Biochemist: The target is an ArsR-type helix-turn-helix domain protein from Candidatus Micrarchaeota, and the binder is an antibody Fv.

Target: MDSFSLFSALGDRTRFELVLALAKGEKCACELPAIVGRAQPTVSLQLKRLVEAGVLSSRKDGRKVLYRLSSVRVRAVLKAAGAIS

Starting design: VH: DVQLQESGPSLVKPSQTLSLTCSVTGDSINSGASSWIRKFPGNRLEYMGYVNLFGSEGYNPSLKSRISITRDTSKNQYYLDLNSVTTEDTATYYCANFGYIYWGQGTLVTVSA VL: DIVLTQSPATLSVTPGNSVSLSCRASQSVDILLHWYQQKSHESPRLLIKYADERVSGIPSRFSGSGSGTDFTLSINSVETEDFGMYFCQQLYSEIPTFGGGTKLEIK

This is the structural model for those sequences.
């Protein structure tokens, strides 16, 4: 994942909030609408885009899809930007 | 563990602003979105709105022009302001953390002259 | 808005018997449905999250099932402390909505 793709993926308010929520740990797609305050279809679309950009990874767990930050690099960029501690 | 408690007036006159506080103990309000819900006479529940841990907010369209939900992370509190109340706003008001199951005990607010 | 229809409105049961409560959504909410209990003079208590996931501390006699539009809360061997109101809530839309409730009362 190149740096431009990373910053381009983070350049949307919804995607940024989803990434920040997932910086606290792996979460089900089902949990994320309540955290960011958007409808499930909107959140699902943005999660797909974040996976395609290499920012997030996903796995199935029964009926749920779990998402996480794909690498320590993503976390390190967020920390350097002051978005997380 | 996590406890939420509503506080504010129990009686408000029509046309005034209803202002309530939710005090949270046992966890930070930064752990998830902070919401207000009300229960009308007759057991109908209505989601009013939220403020999330990033400062984004959203409101039920039926209340959009009258409602404001804000927070103070240093006090671990969040607030409801509902402007221009009428008797139809008489309800029990709850604060809740929707991500994680915690509700306050509720406070009955009566709107009457 | 997504409408949740709960049935029956009132359910009378003798302690020790089992019951099922229905919640039907006007459109699919996937698994994004919660079940709450509210006893007289208390706040709502979440029992089941995401259709079938029992919350820590909730007795195993409570269980949930369903997806899409049809959901069921089951209570095996109802106890006297279980009487009260039960609500379902969808979290699929931006503005969550609640069902009208089912009152569980002693027969």
């Amino acid at each position: 994942m190149d740096s431009f793709s990373l910053f381009s993926a983070l350049g949307d308010r919804t995607r940024f909030e989803l990434v920040l929520a997932l910086a606290k740990g792996e979460k089900c797609a089902c949990e994320l609408p309540a955290i960011v305050g958007r409808a499930q279809p909107t959140v699902s679309l943005q999660l797909k885009r974040l996976v395609e950009a290499g920012v997030l990874s996903s796995r199935k767990d029964g009926r749920k899809v779990l998402y996480r930050l794909s690498s320590v690099r993503v976390r390190a960029v967020l920390k350097a930007a002051g978005a997380i501690s | 563990d996590v406890q939420l408690q509503e506080s504010g007036p129990s009686l408000v006159k029509p046309s005034q602003t209803l202002s309530l506080t939710c005090s949270v103990t046992g966890d930070s309000i930064n752990s998830g979105a902070s919401s207000w819900i009300r229960k009308f006479p007759g057991n109908r529940l209505e989601y009013m709105g939220y403020v999330n841990l990033f400062g984004s907010e959203g409101y039920n369209p039926s209340l959009k022009s009258r409602i404001s939900i804000t927070r103070d992370t240093s006090k671990n509190q969040y607030y409801l302001d509902l402007n221009s109340v009428t008797t139809e706003d008489t309800a029990t008001y709850y604060c809740a953390n929707f991500g994680y199951i915690y509700w306050g005990q509720g406070t009955l607010v009566t709107v009457s002259a | 808005d997504i409408v949740l229809t709960q049935s029956p409105a009132t359910l009378s049961v003798t302690p020790g018997n089992s019951v099922s409560l229905s919640c039907r959504a006007s459109q699919s909410v996937d698994i994004l449905l919660h079940w709450y209990q509210q006893k007289s003079h208390e706040s709502p208590r979440l029992l089941i999250k995401y259709a079938d996931e029992r919350v820590s501390g909730i007795p195993s006699r409570f269980s949930g099932s369903g997806s899409g539009t049809d959901f069921t809360l089951s209570i095996n061997s109802v106890e006297t402390e279980d009487f009260g109101m039960y609500f379902c809530q969808q979290l699929y839309s931006e503005i969550p909505t609640f069902g009208g409730g089912t009152k569980l009362e002693i027969k």

Where does the antibody sit?

Structural biologist: Numbering each chain sequentially, the heavy chain meets the target's helical residues Arg13, Glu17, Leu20 and Lys24, plus the stretch from Ile35 to Gly37. The light chain covers target Cys30, Glu31, Gln40 and Pro41, and forms salt bridges with Arg63 and Lys64. Every structure and effect here is predicted, and none is measured.

Biochemist: What happens with leucine in place of heavy-chain Ala33 and isoleucine in place of light-chain Leu91?

Structural biologist: Predicted binding is about the same. Leu33 rests against target Ala34, which alanine only grazed, while position 91 stays marginal near target Pro33. Light-chain Tyr50 loses contact with target Lys64, perhaps offsetting the gain. The starting design remains the running best.

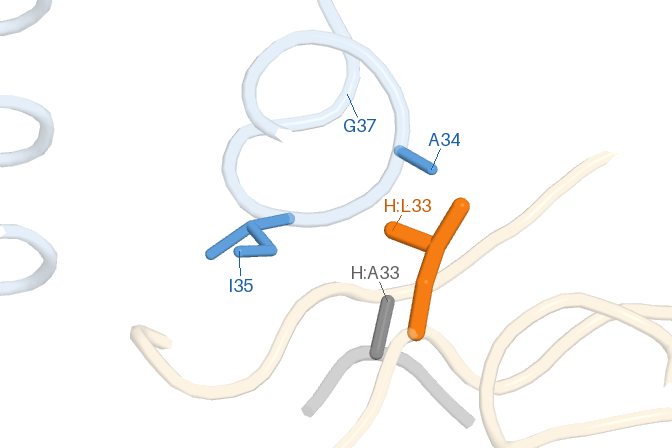
Leucine in place of heavy-chain Ala33 near target Ala34, Ile35 and Gly37, with the old side chain gray, the new one orange and target residues blue. These views use one predicted model apiece and draw its polar contacts as dashes; the text counts only contacts that most of the models share.

Biochemist: And asparagine in place of heavy-chain Ser31?

Structural biologist: The mutant is predicted to bind about as well, and is not kept. Both side chains merely brush target Lys24 from CDR-H1.

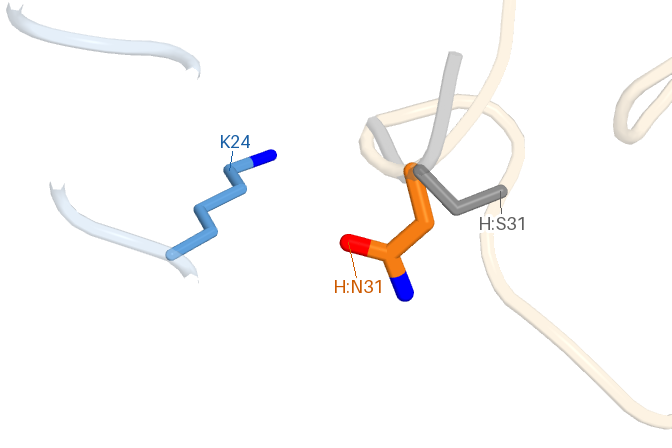
Asparagine in place of heavy-chain Ser31, beside target Lys24.

Biochemist: What about tyrosine in place of heavy-chain Leu53, with valine in place of heavy-chain Phe54?

Structural biologist: It is predicted to bind far worse, with no reliable placement on the target. In CDR-H2, Phe54 lay against target Glu17 and Leu20, while Leu53 skimmed Lys24 and Ile35. Tyrosine may crowd the site, or valine may cover too little.

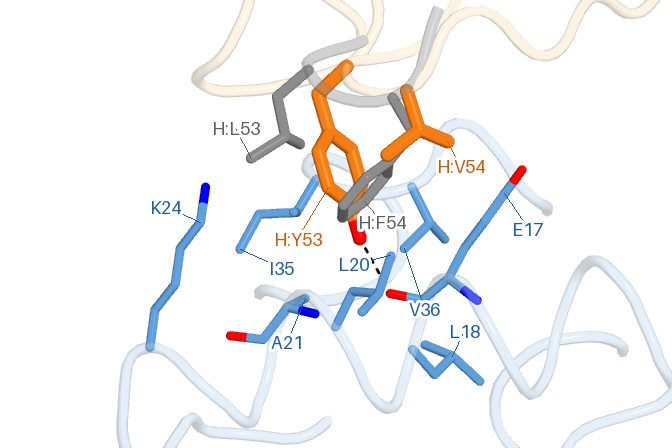
Tyrosine in place of heavy-chain Leu53 and valine in place of heavy-chain Phe54, near target Glu17, Leu20, Lys24 and Ile35.

Biochemist: In the light chain, phenylalanine in place of Tyr50 and isoleucine in place of Tyr92?

Structural biologist: The pair is predicted to diminish binding, and the pose becomes uncertain. Tyr50 covered target Cys30, Glu31 and Lys64. Tyr92 lay over Gln40 and Pro41, with a hydrogen bond between its backbone and Gln40's. Losing either the first's hydroxyl or the second's ring could matter.

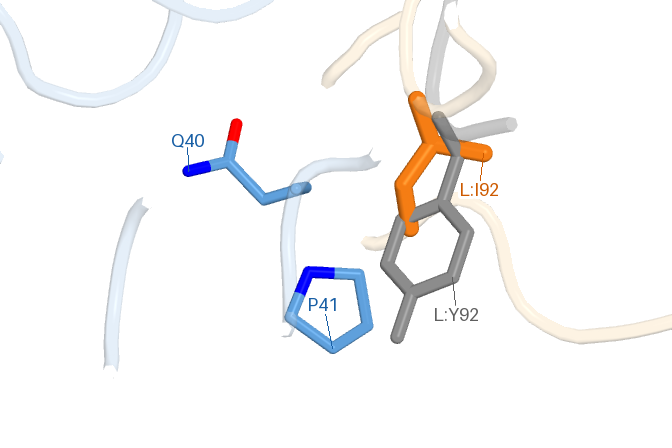
Isoleucine in place of light-chain Tyr92, beside target Gln40 and Pro41.

Biochemist: Lysine in place of heavy-chain Asn52, and glutamate in place of light-chain Tyr50?

Structural biologist: This mutant is predicted to bind much more weakly, and has no dependable pose. Asn52 hydrogen-bonded to target Glu17 and the backbone of Ile35 and Val36, an arrangement the longer lysine probably cannot copy. Glutamate could also bring negative charge near target Glu31.

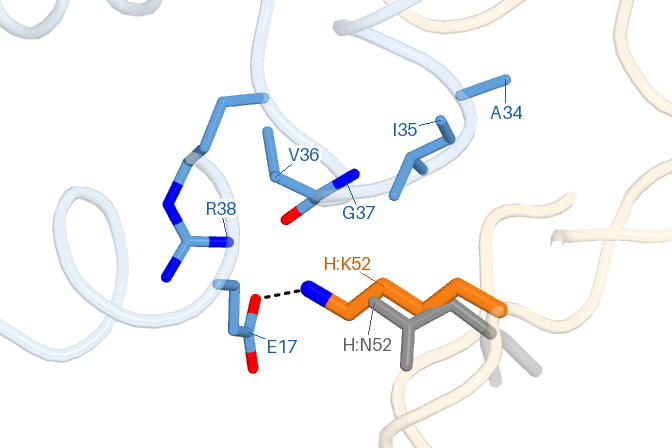
Lysine in place of heavy-chain Asn52, near target Glu17, Ile35 and Val36.

Biochemist: How about glutamine in place of heavy-chain Leu53 and asparagine in place of heavy-chain Phe54?

Structural biologist: They are predicted to diminish binding sharply, leaving the docking unresolved. Two nonpolar side chains near target Leu20 and Ile35 become amides, which may be costly to bury. Their separate effects are unknown.

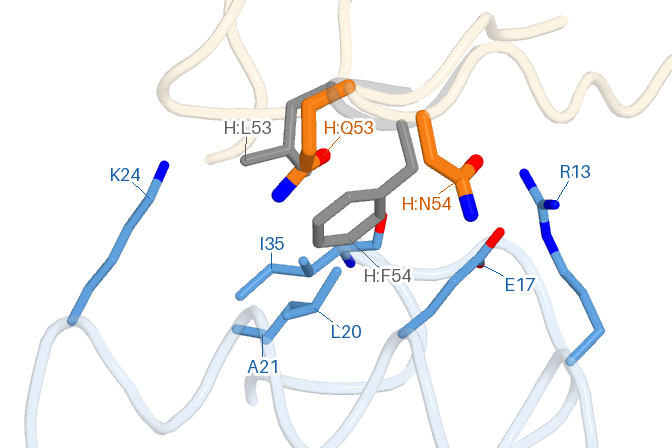
Glutamine in place of heavy-chain Leu53 and asparagine in place of heavy-chain Phe54, overlaid on the earlier pose near target Glu17, Leu20 and Ile35.

Biochemist: Leucine in place of both heavy-chain Asn52 and light-chain Tyr92?

Structural biologist: The design is predicted to bind far worse, without a credible pose. Leucine cannot make Asn52's side-chain hydrogen bonds, and it lacks the flat ring that Tyr92 laid against target Pro41. Either loss might be responsible.

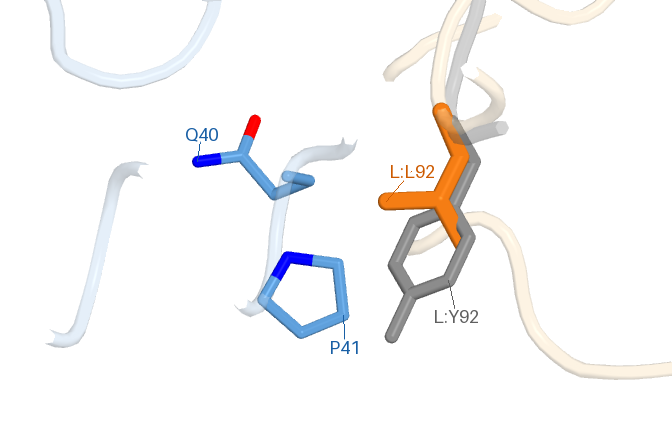
Leucine in place of light-chain Tyr92, overlaid on the earlier pose beside target Gln40 and Pro41.

Biochemist: Valine in place of heavy-chain Asn52, with isoleucine in place of light-chain Tyr50?

Structural biologist: That is predicted to bind much more weakly, and its position is unclear. Valine offers target Glu17 no polar partner, and isoleucine may cover Cys30 and Glu31 poorly. The starting design is still the running best.

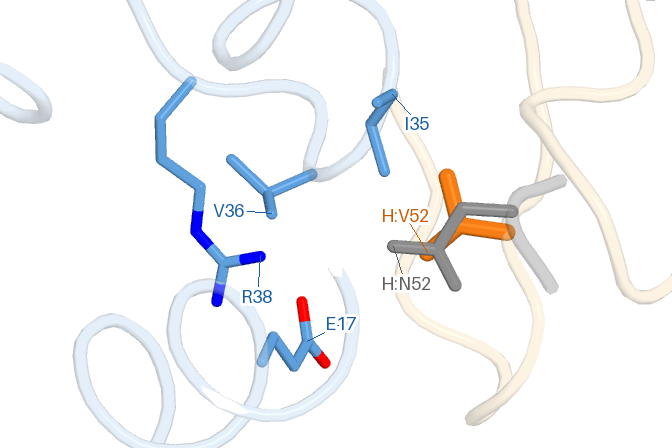
Valine in place of heavy-chain Asn52, overlaid on the earlier pose near target Glu17, Ile35 and Val36.

Biochemist: What if the heavy chain has asparagine in place of Ser31 and leucine in place of Ala33?

Structural biologist: Together they are predicted to boost binding, giving a new running best. Asn31 now hydrogen-bonds to target Lys24, Leu33 lightly spans Ala34 through Gly37, and heavy-chain Asn52 settles against Val36. Neither mutation helped in its earlier setting, so they may seat the loop cooperatively.

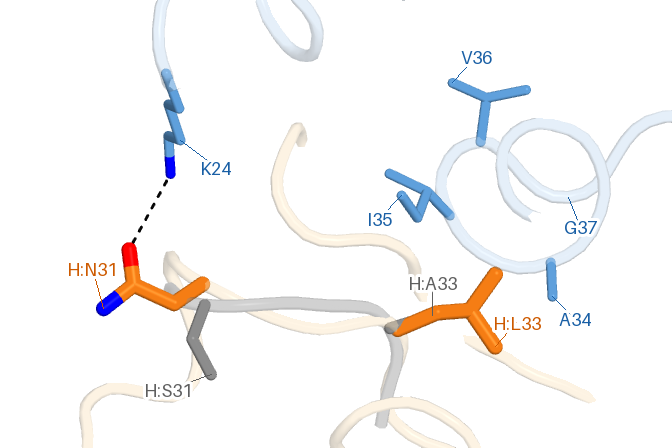
Asparagine in place of heavy-chain Ser31 and leucine in place of heavy-chain Ala33, near target Lys24 and Ala34 through Gly37.

Biochemist: From there, isoleucine in place of heavy-chain Leu33 and asparagine in place of light-chain Asp52?

Structural biologist: This one is predicted to bind worse. Ile33 presses on target Ala34, but heavy-chain Asn30 and Asn31 lose their hydrogen bonds to Lys24. Asp52's salt bridge with target Arg63 also becomes a hydrogen bond without charge pairing. Both changes could contribute.

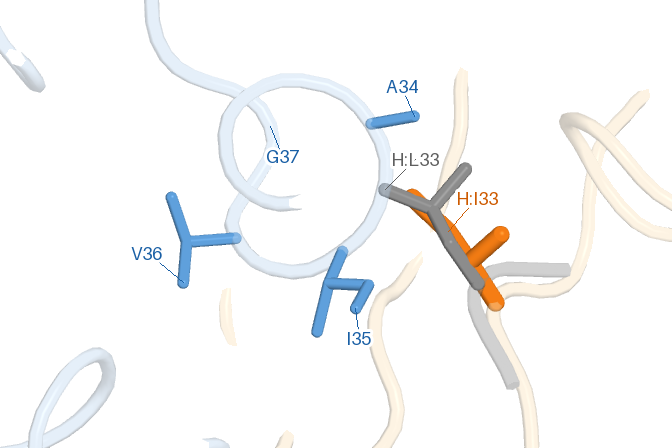
Isoleucine in place of heavy-chain Leu33, beside target Ala34 through Gly37.

Biochemist: Methionine in place of heavy-chain Asn52, and glutamate in place of light-chain Ala51?

Structural biologist: The mutant is predicted to bind far worse, with no trustworthy pose. Ala51 only grazed target Arg63, and any attraction glutamate offers there seems insufficient. Methionine gives up the amide that linked target Glu17 and Val36.

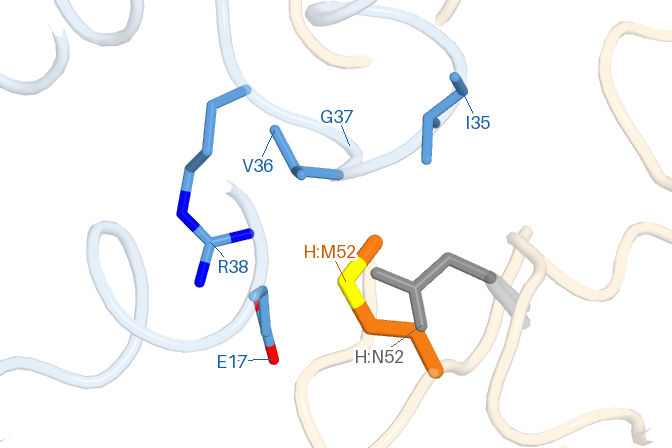
Methionine in place of heavy-chain Asn52, near target Glu17, Ile35 and Val36.

Biochemist: And tyrosine in place of heavy-chain Asn52, alone?

Structural biologist: It is predicted to bind more weakly. The ring contacts target Glu17, Ile35 and Val36, but the hydrogen bonds to Glu17 and Val36's backbone disappear, as does heavy-chain Asn30's to Lys24. This isolates the position, and suggests that bulk cannot replace a well-placed amide.

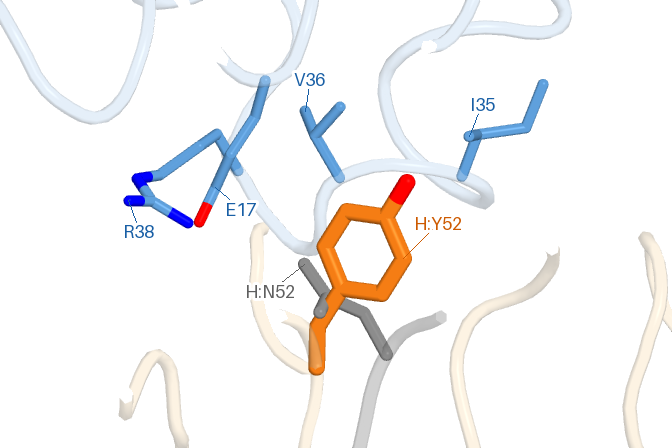
Tyrosine in place of heavy-chain Asn52, near target Glu17, Ile35, Val36 and Arg38.

Biochemist: What does alanine in place of light-chain Leu32 do?

Structural biologist: It is predicted to bind more tightly, and becomes the running best. Leucine sat against target Cys30 and Gln40, whereas alanine hardly reaches Gln40. Nearby in CDR-L1, light-chain Asp30 gains a hydrogen bond to Gln40, so removing nonpolar bulk may give that glutamine access to a polar partner.

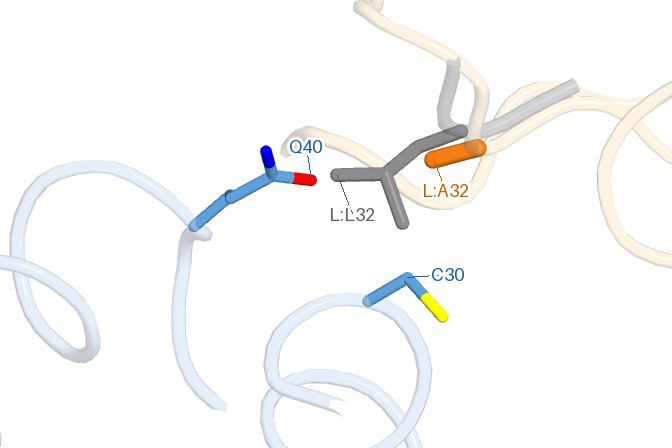
Alanine in place of light-chain Leu32, beside target Cys30 and Gln40.

Biochemist: Tyrosine in place of heavy-chain Leu33, with alanine in place of light-chain Tyr50?

Structural biologist: These are predicted to diminish binding greatly, and no convincing pose emerges. In the running best, Leu33 fits against target Ile35, where a ring may be too large. Alanine also strips away the side chain covering target Cys30 and Glu31.

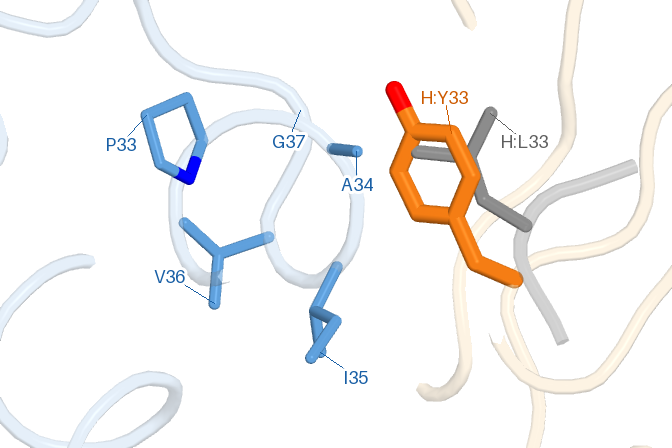
Tyrosine in place of heavy-chain Leu33, near target Pro33 through Gly37.

Biochemist: In the heavy chain, isoleucine in place of Asn30 and arginine in place of Tyr50?

Structural biologist: The combination is predicted to bind worse. Position 30 only skims target Lys24 before and after. Arg50 preserves tyrosine's contact and backbone hydrogen bond with target Gly37, but puts positive charge near Arg38, so repulsion is a plausible cause.

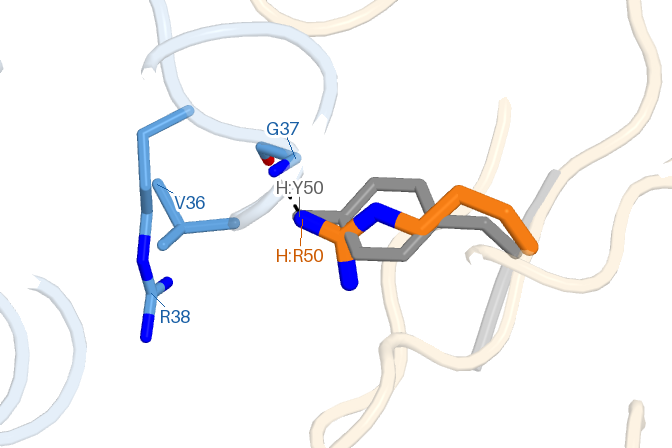
Arginine in place of heavy-chain Tyr50, beside target Val36, Gly37 and Arg38.

Biochemist: Leucine in place of heavy-chain Phe54, and lysine in place of light-chain Glu94?

Structural biologist: Predicted binding is essentially unchanged, so neither is kept. Phe54 contacted target Glu17, Leu20 and Ala21. Leucine trades Ala21 for Arg13 and Phe16, and its backbone hydrogen-bonds to Arg13. Glu94 rested on target Arg38, where lysine brings a like charge. A gain and a penalty may cancel.

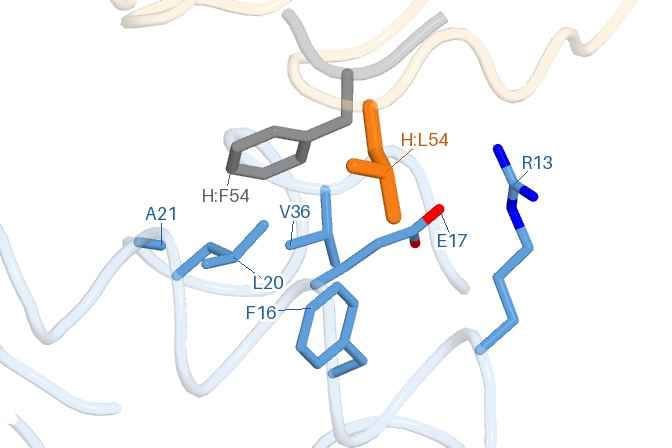
Leucine in place of heavy-chain Phe54, near target Arg13, Phe16, Glu17 and Leu20.

Biochemist: Glutamate in place of heavy-chain Tyr50, plus tyrosine in place of heavy-chain Asn52?

Structural biologist: This mutant is predicted to bind much more weakly. Glu50 abandons target Gly37 and only brushes Ala34. Tyr52 lies against Val36 and Gly37 without asparagine's hydrogen bonds, and heavy-chain Ser56 loses its bond to Glu17. Tyr52 alone cost less in an earlier background, hinting that losing Tyr50 adds harm.

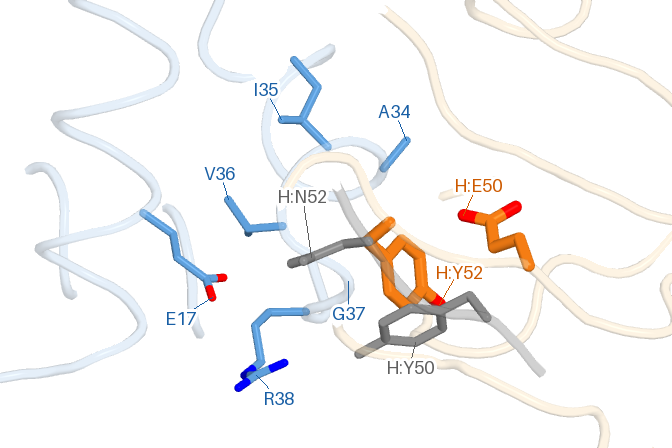
Glutamate in place of heavy-chain Tyr50 and tyrosine in place of heavy-chain Asn52, near target Glu17, Ala34, Val36 and Gly37.

Biochemist: What about threonine in place of heavy-chain Phe54 and asparagine in place of light-chain Ala32?

Structural biologist: The mutant is predicted to bind better, and both mutations are kept. Thr54 exchanges phenylalanine's contacts with target Leu20 and Ala21 for hydrogen bonds to Arg13 and Glu17. Asn32 bonds directly to target Gln40, taking over from light-chain Asp30. Heavy-chain Ser56 lets go of Glu17, while heavy-chain Leu53 moves against it. Both new residues suit their polar neighbors, but the credit cannot be divided.

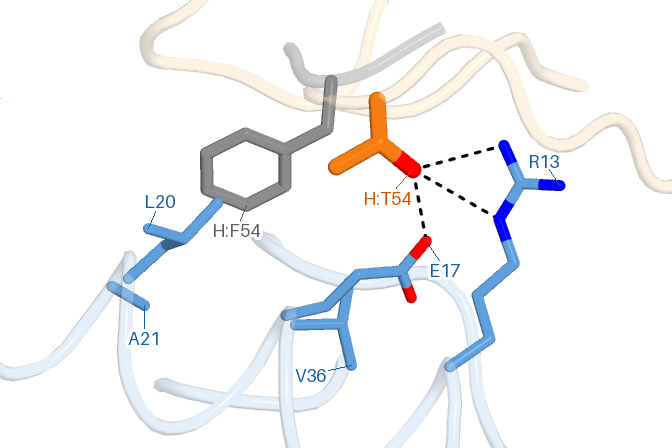
Threonine in place of heavy-chain Phe54, near target Arg13, Glu17, Leu20 and Ala21.

Biochemist: Which design is best overall?

Structural biologist: That one, with heavy-chain Asn31, Leu33 and Thr54 and light-chain Asn32. It is predicted to bind far better than the start, with a confidently modelled interface.

Final design: VH: DVQLQESGPSLVKPSQTLSLTCSVTGDSINNGLSSWIRKFPGNRLEYMGYVNLTGSEGYNPSLKSRISITRDTSKNQYYLDLNSVTTEDTATYYCANFGYIYWGQGTLVTVSA VL: DIVLTQSPATLSVTPGNSVSLSCRASQSVDINLHWYQQKSHESPRLLIKYADERVSGIPSRFSGSGSGTDFTLSINSVETEDFGMYFCQQLYSEIPTFGGGTKLEIK

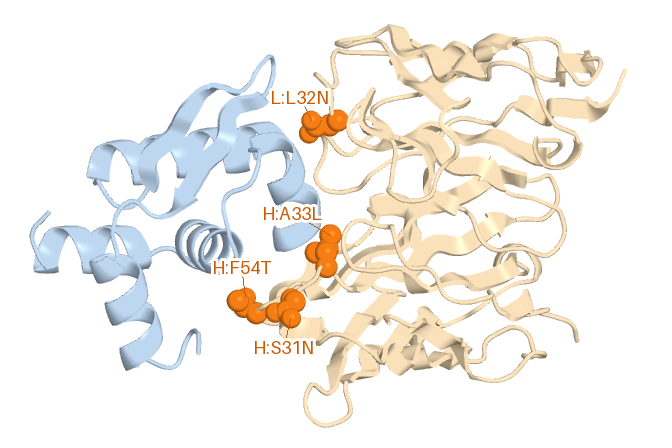
The whole final complex, with the target pale blue, the binder pale orange and side chains that differ from the start as orange spheres.

Biochemist: So what does this target want from a binder?

Structural biologist: The predictions favor compact polar side chains at its polar residues. On the heavy chain, that means Asn52 between target Glu17 and the Val36 backbone, Thr54 at Arg13 and Glu17, and Asn31 at Lys24. Leucines at heavy-chain 33 and 53 cover the stretch around target Ile35, and heavy-chain Tyr50 holds Gly37 and Arg38.

On the light chain, they favor alanine or asparagine over leucine at position 32, facing target Gln40. They also support keeping Tyr50 over target Cys30 and Glu31, Tyr92 over Gln40 and Pro41, and the acidic Asp52 and Glu53 opposite Arg63 and Lys64. Those tyrosines and Asp52 change only in double mutants, and Glu53 never changes, so their individual roles are less certain.

The clearest thing to avoid is replacing heavy-chain Asn52, since every mutant that does so is predicted to bind worse. Positive charge near target Arg38 and aromatic bulk at heavy-chain 33 or 53 also look risky.